The target is a type II toxin-antitoxin system RelE/ParE family toxin from Eggerthellaceae.

Target sequence: MASDCVVLESAREEVEGIVEYLLAVSDGPSAARSFLDSFEALLREIAANPSLHALSRLPEIAALGYRAAFMGRYAVLYFERDGRVFVAHVFHQRRDYARLV

Starting nanobody, with residues numbered sequentially along the chain: QVQLVESGGSLVQPGGSLRLSCAASGRTFSTKPIGWFRQAPGKEREFVAAISRLTGSTNYADSAKGRFTLSRDNTKNTVYLQMNSLKPDDTAVYYCAASRSYLTYDEEEDYGYWGQGTQVTVSS

In silico complex, binder last:
Amino acid sequence: MASDCVVLESAREEVEGIVEYLLAVSDGPSAARSFLDSFEALLREIAANPSLHALSRLPEIAALGYRAAFMGRYAVLYFERDGRVFVAHVFHQRRDYARLV
Amino acid sequence: QVQLVESGGSLVQPGGSLRLSCAASGRTFSTKPIGWFRQAPGKEREFVAAISRLTGSTNYADSAKGRFTLSRDNTKNTVYLQMNSLKPDDTAVYYCAASRSYLTYDEEEDYGYWGQGTQVTVSS
Repeated sequence: MASDCVVLESAREEVEGIVEYLLAVSDGPSAARSFLDSFEALLREIAANPSLHALSRLPEIAALGYRAAFMGRYAVLYFERDGRVFVAHVFHQRRDYARLV
Repeated sequence: QVQLVESGGSLVQPGGSLRLSCAASGRTFSTKPIGWFRQAPGKEREFVAAISRLTGSTNYADSAKGRFTLSRDNTKNTVYLQMNSLKPDDTAVYYCAASRSYLTYDEEEDYGYWGQGTQVTVSS
């Protein structure tokens, strides 16, 4: 994978928790596989075009330069710095975005 | 408990082929990635290749690209490393390991469970 995306530890931990949850509540692995496939596709997309998604609608998060991309019911927060993309958070939309910043 | 058992290591001639197997037992990690590492005498253990059992995504070290191929049989909880065009530099003990993470599995530090190793020797 030739991605310049950096997945920060906070986002890695969130992805791990989402995968564990989906494996626990679903019949078989298909939901967890689909989530990871979508996440990896999003990483390629934003690595190729970091400005593809708008700044976050939450003012404090937008002021930090965070953009929000959505994958079904999940939100991915990322920013660009020094020509590199950093993925900072991945969370379910029913969770309060502000609590993660 | 998780146990990983490597098999298939052998003596082969340069240019030959060999297929290694990593059989996993235990109920709790059927979907975590499996990696292969190797250690030649007097050298540090190095990453060879890894496969996500959940997505099928693979990652290969530069030394393995084009010659080694990972595959999986999830019904047997087994990962295979097909090694072609073997060279004397491939001589090593090969270890399979299971990652602690669904997302990160290309560094030794990502792995928490290790097999005991199988010897591969490439010599004329």

All structures here are computed models, and whether an edit strengthens or weakens binding is likewise a computational prediction that no measurement has confirmed.

## Round 1: T104S

T104S, in the binder's CDR3, leaves predicted affinity about the same, and the template stays as it is. T104 only grazes R12, on a target helix, and S104 does no more. Both side chains are small and carry a hydroxyl, so the swap probably changes too little to matter.

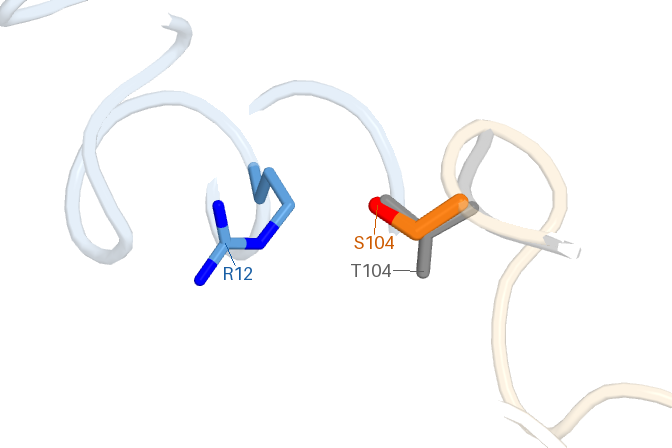
T104S in close-up, with the old side chain in gray, the new one in orange and the target's R12 in blue. Here and below, any dashes link polar atoms that lie close in one sampled model; the description keeps to bonds found in a majority of the models.

## Round 2: S57R+Y102L

S57R in CDR2 and Y102L in CDR3 are made together, and the pair is predicted to destabilize the complex. The template is kept. S57 has no lasting contact with the target. Y102 is busier: its backbone hydrogen-bonds to the target's E16, its side chain hydrogen-bonds to E20, and its ring lies against E16, V19, E20 and L23 along one helical face. The model places neither new residue reliably. Leucine has no hydroxyl to replace the bond to E20, which may contribute, but the two edits are not separated.

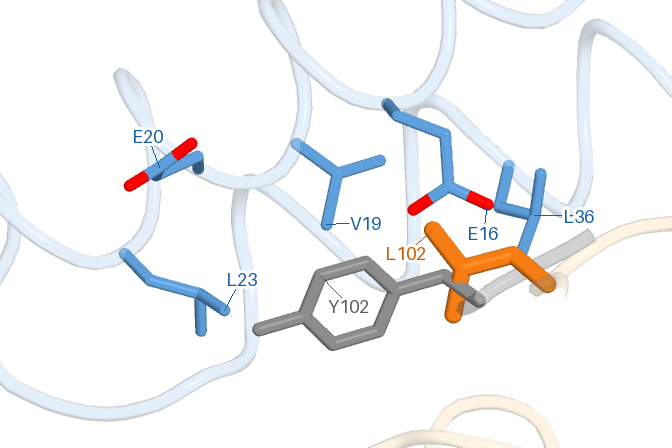
Y102L in close-up, with the target's E16, V19, E20, L23 and L36.

## Round 3: Y102H

Y102H changes the same CDR3 position alone, and predicted affinity is essentially unchanged, so the template stands. H102 keeps the backbone bond to the target's E16 and adds a side-chain hydrogen bond to it. In return, it gives up the bond to E20 and packs only on V19, while the neighboring S101 loses its own hydrogen bond to E16. Histidine is also aromatic and polar, so its new bond to E16 may offset the narrower packing.

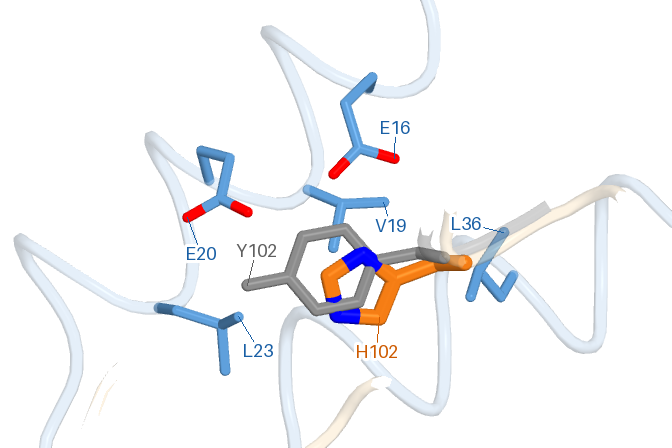
Y102H in close-up, with the target's E16, V19, E20, L23 and L36.

## Round 4: S101H+T104W

S101H and T104W, both in CDR3, are together predicted to stabilize the complex, and both pass into the template. S101's hydrogen bond to the target's E16 gives way to packing of H101 on that residue. At 104, where threonine hardly touched R12, tryptophan covers V7, R12 and E16. L103 and Y105 now pack on M1 at the start of the target chain, and L103 also pairs with it backbone to backbone. There are losses too: L54 in CDR2 no longer packs on A32 and R33, nor L103 on V15. The larger aromatic surface of W104 is a likely contributor, though this round cannot divide the gain between the edits.

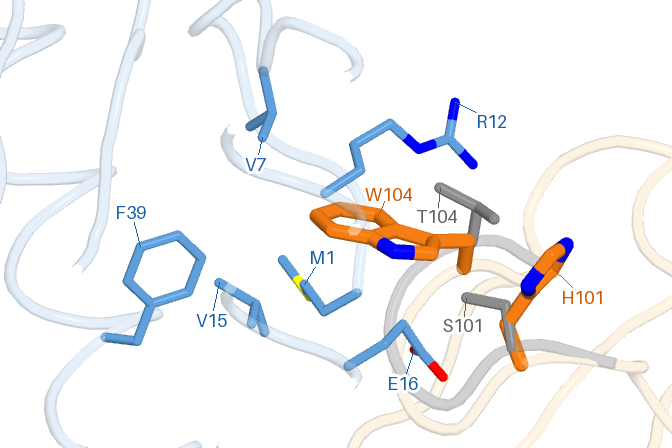
S101H and T104W in close-up, with the target's M1, V7, R12, V15, E16 and F39.

## Round 5: T55I+L103W

T55I in CDR2 and L103W in CDR3 together lower predicted affinity, and neither is kept. On paper, both residues touch more of the target. I55 extends the packing of T55 on L36 to R33, D37 and E40. W103 holds the backbone bond to E16, packs on L36, F39, E40 and L43, and hydrogen-bonds to E40. However, L103's contacts with M1 disappear, as do the packing of Y105 on M1 and the hydrogen bond from D106 to the backbone of A2. These contacts do not clearly explain the result, and the edits are not tested apart.

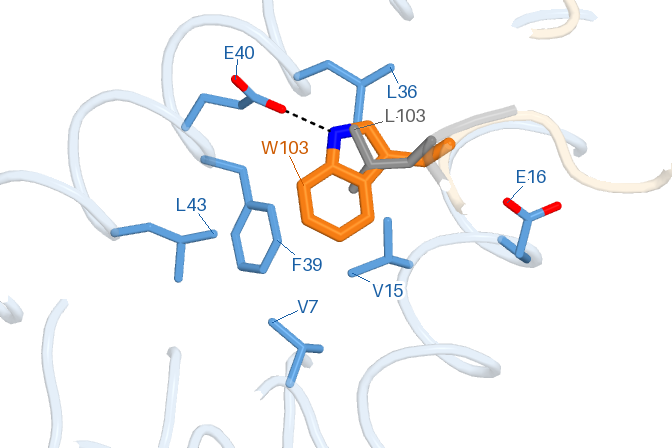
L103W in close-up, with the target's V7, V15, E16, L36, F39, E40 and L43.

## Round 6: W104F

With W104F, the complex is predicted to be less stable, so tryptophan remains in the template. F104 still packs on the target's V7 and R12 but no longer on E16. Elsewhere, L103 picks up packing on E40, and D106 loses its bond to the backbone of A2. Phenylalanine is aromatic but smaller, and the likeliest reading is that it covers too little of this surface.

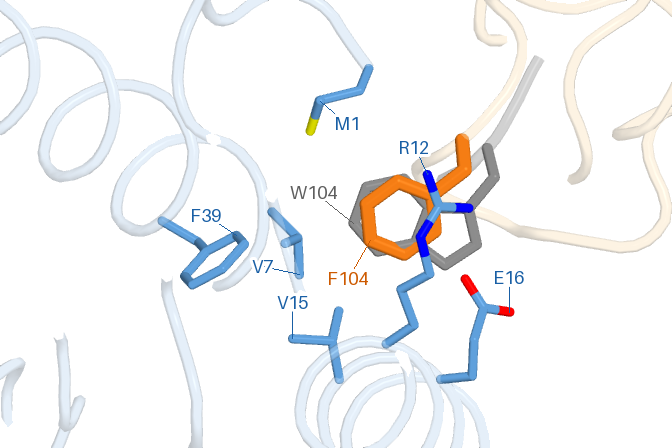
W104F in close-up, with the target's M1, V7, R12, V15, E16 and F39.

## Round 7: F29L+Y105F

F29L in CDR1 and Y105F in CDR3 produce no real change in predicted affinity, and the template is unchanged. Residue 29 has no steady target contact before or after. F105 packs on the target's M1 just as Y105 does, although L103's backbone pairing with M1 and D106's bond to the backbone of A2 are both lost. The tyrosine hydroxyl is probably of little use here, since the ring alone keeps the packing.

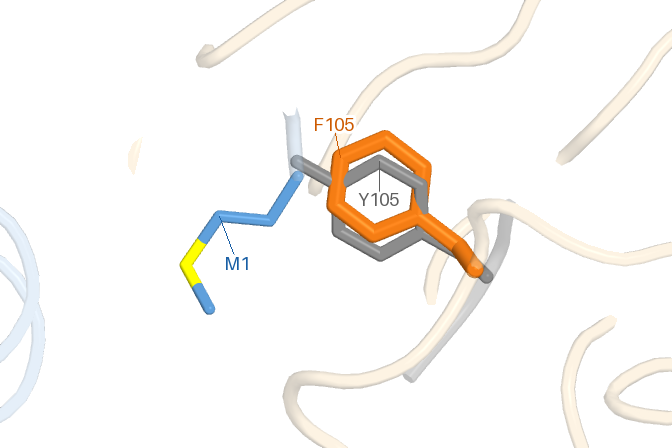
Y105F in close-up, with the target's M1.

## Round 8: Y105S

Y105S increases predicted affinity and joins the template. This happens even though S105 has no steady contact in place of the tyrosine's packing on the target's M1. L103 also loses its pairing and packing with M1, and its packing on L36. Meanwhile CDR2 gains: L54 packs on A32 and R33 again, and T55 reaches R33. Serine is much smaller than tyrosine, so removing the bulk may let CDR2 sit closer to the target helix.

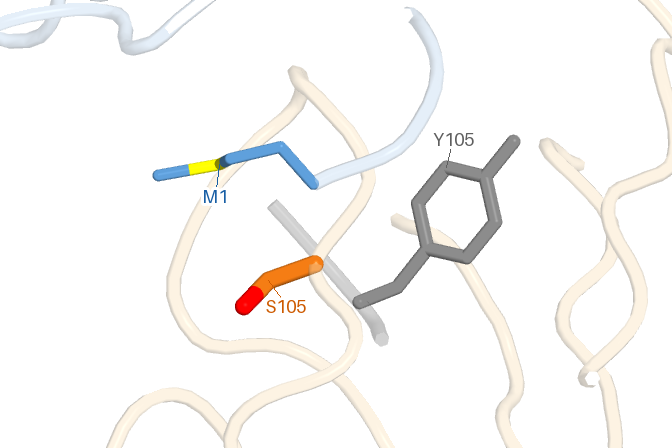
Y105S in close-up, with the target's M1.

## Round 9: N59R

N59R, in CDR2, is predicted to destabilize the complex and is dropped. N59 makes only light contact with the target's A2 and R44. R59 brushes S3 instead, and W104 loses its packing on A2. Bringing a second positive charge near R44 is a plausible cost, because like charges repel.

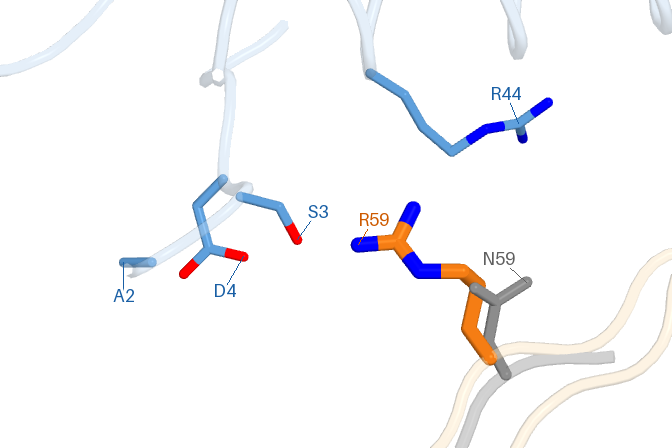
N59R in close-up, with the target's A2, S3, D4 and R44.

## Round 10: L103Y

L103Y causes a large drop in predicted affinity, and leucine stays. In the template, L103 packs on the target's V7, on a strand, and F39, on a helix, while its backbone hydrogen-bonds to E16. The model finds no dependable placement for Y103. Tyrosine is bigger and brings a polar hydroxyl, neither of which is likely to suit a spot that leucine fills with plain hydrophobic contact.

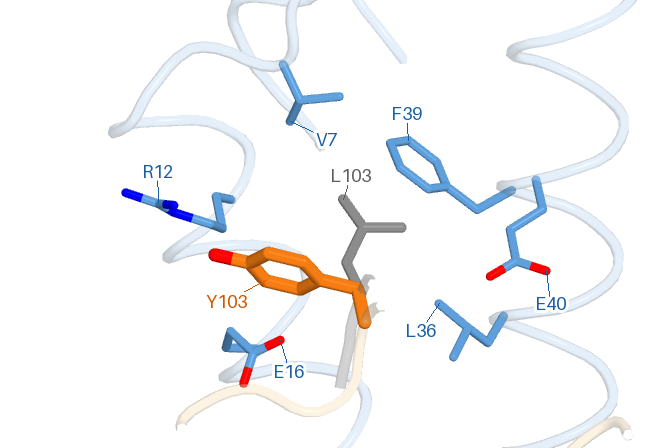
L103Y laid onto the earlier design's pose, with the target's V7, R12, E16, L36, F39 and E40.

## Round 11: R100H+D110Y

R100H and D110Y, both in CDR3, come with a large predicted loss of affinity, and neither is carried forward. Residue 100 grazes the target's E16 either way. D110 forms a salt bridge with R12, whereas Y110 packs on R12 and hydrogen-bonds to E9. The backbone bonds from L54 to R33 and from L103 to E16 vanish, along with W104's packing on A2. Tyrosine's bulk at 110 may disturb the neighboring contacts, but R100H cannot be ruled out as a cause.

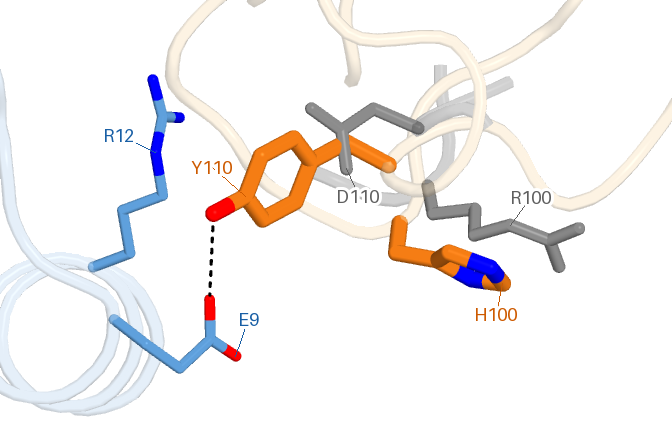
R100H and D110Y in close-up, with the target's E9 and R12.

## Round 12: D106V

D106V, in CDR3, lowers predicted affinity, so the aspartate is retained. Its side chain hydrogen-bonds to the backbone of the target's M1, while V106 has no steady contact. K32 in CDR1 does gain a salt bridge with E16, but H101's packing and L103's backbone bond there are both lost. Valine's side chain cannot hydrogen-bond, which probably accounts for part of the cost.

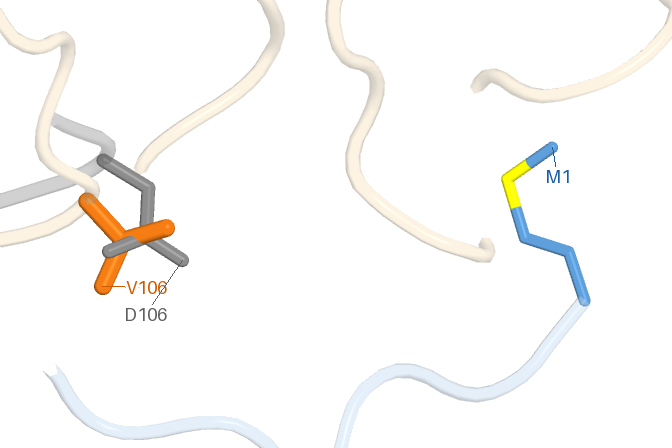
D106V in close-up, with the target's M1.

## Round 13: N59S

N59S is predicted to weaken binding, and the template keeps asparagine. The light touches on the target's A2 and R44 are gone. L103 gains packing on V15 and L36 but loses its backbone bond to E16. Serine is shorter and may simply not reach the target. As it adds no charge, repulsion cannot be the only reason that changes at 59 are unfavorable.

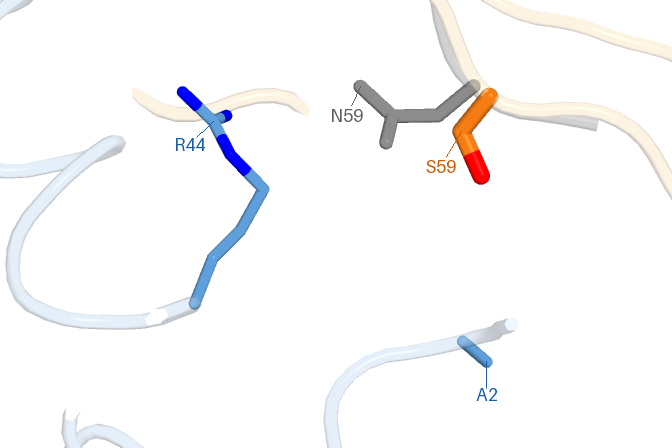
N59S in close-up, with the target's A2 and R44.

## Round 14: D106N

D106N is also predicted to destabilize the complex and is not adopted. The hydrogen bond to the backbone of the target's M1 disappears, as does L103's backbone bond to E16. Asparagine is nearly the same size as aspartate but uncharged, which suggests that the negative charge itself matters here.

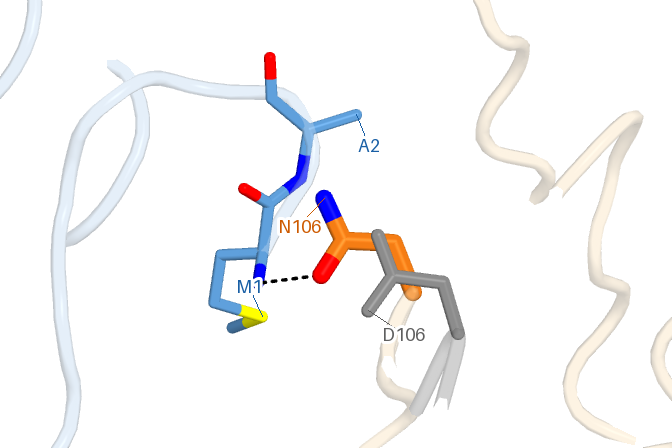
D106N in close-up, with the target's M1 and A2.

## Round 15: T31L+L103I

T31L in CDR1 and L103I in CDR3 together bring a large fall in predicted affinity, and the template is unchanged. T31 only skims the target's L23, while L103 has its packing on V7 and F39 and its backbone bond to E16. Neither new residue is placed with confidence. Isoleucine is as hydrophobic as leucine but branches closer to the backbone, so its shape may fit poorly, although T31L could share the blame.

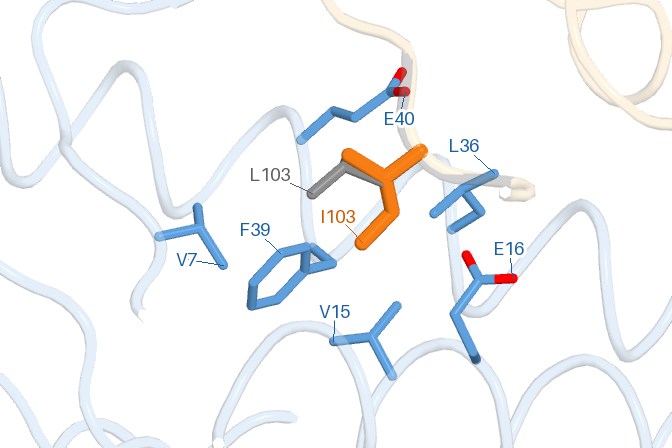
L103I laid onto the earlier design's pose, with the target's V7, V15, E16, L36, F39 and E40.

## Round 16: D110N

D110N is predicted to stabilize the complex and enters the template. The salt bridge to the target's R12 is lost, and N110 barely meets that residue. Other contacts rearrange: K32 forms a salt bridge with E16, and L103 packs on R12 and moves its backbone bond there from E16. Y102 gives up its bond to E20 and its packing on it. Without the negative charge at 110, R12 may be freer to engage L103.

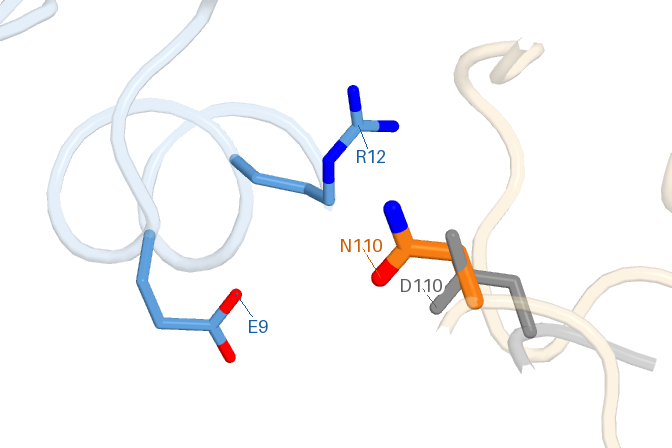
D110N in close-up, with the target's E9 and R12.

## Round 17: N110A

N110A decreases predicted affinity, so asparagine stays. A110 has no steady contact. Y102 recovers its bond to the target's E20 and its packing there, but H101 loses its packing on E16, L103 its packing on R12 and W104 its backbone bond to R12. Alanine has no polar group to offer near the charged R12, a likely disadvantage.

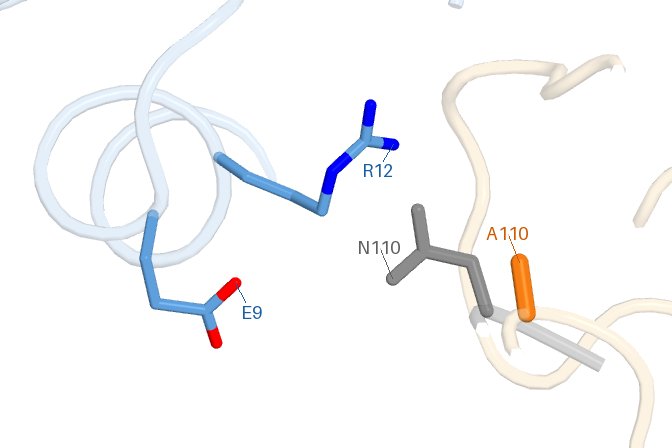
N110A in close-up, with the target's E9 and R12.

## The final design

The best design is the template left by D110N. It carries S101H, T104W, Y105S and D110N, and its predicted gain over the starting nanobody is large.

Final nanobody: QVQLVESGGSLVQPGGSLRLSCAASGRTFSTKPIGWFRQAPGKEREFVAAISRLTGSTNYADSAKGRFTLSRDNTKNTVYLQMNSLKPDDTAVYYCAASRHYLWSDEEENYGYWGQGTQVTVSS

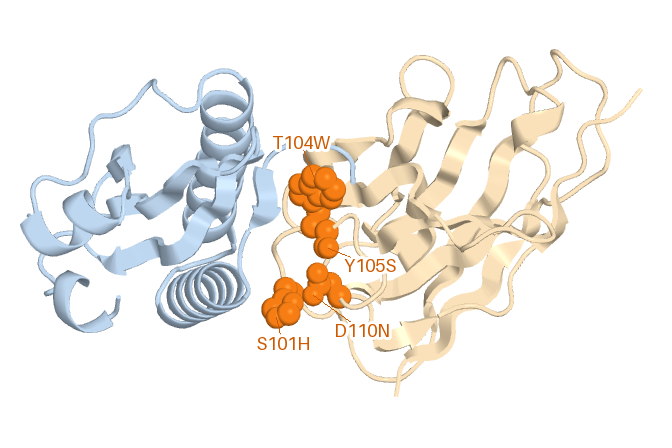
The whole final complex, with the target in pale blue, the binder in pale orange and the side chains that differ from the start as orange spheres.

## What this target wants from a binder

The predictions favor a CDR3 that lies across the target's helices and reaches V7 and M1. Position 103 carries much of this contact and appears to need leucine: tyrosine alone is strongly unfavorable, and tryptophan and isoleucine also fail, though each was tested with a second edit. At 102, a polar aromatic residue suits the stretch from E16 to L23. Tyrosine and histidine rank alike, while leucine was tried only alongside S57R.

A broad aromatic residue is favored at 104, where tryptophan outranks phenylalanine. H101 arrived together with W104, so its own share is unknown. At 105, small serine is preferred to tyrosine, even at the cost of contact with M1.

Charge needs care. Aspartate at 106 is favored over both asparagine and valine, whereas at 110 neutral, polar asparagine is favored over aspartate and alanine. The salt bridge between K32 and the target's E16 is present in the final model, but it also appears in the unfavorable D106V variant, so it is not enough by itself.

In CDR2, L54, T55 and S57 meet the target around A32, R33, L36, D37 and E40, and N59 is best left alone, since both arginine and serine are predicted to be worse. Overall, the predictions advise against bulk at 105, any tested replacement of L103, and judging an edit by its number of contacts alone.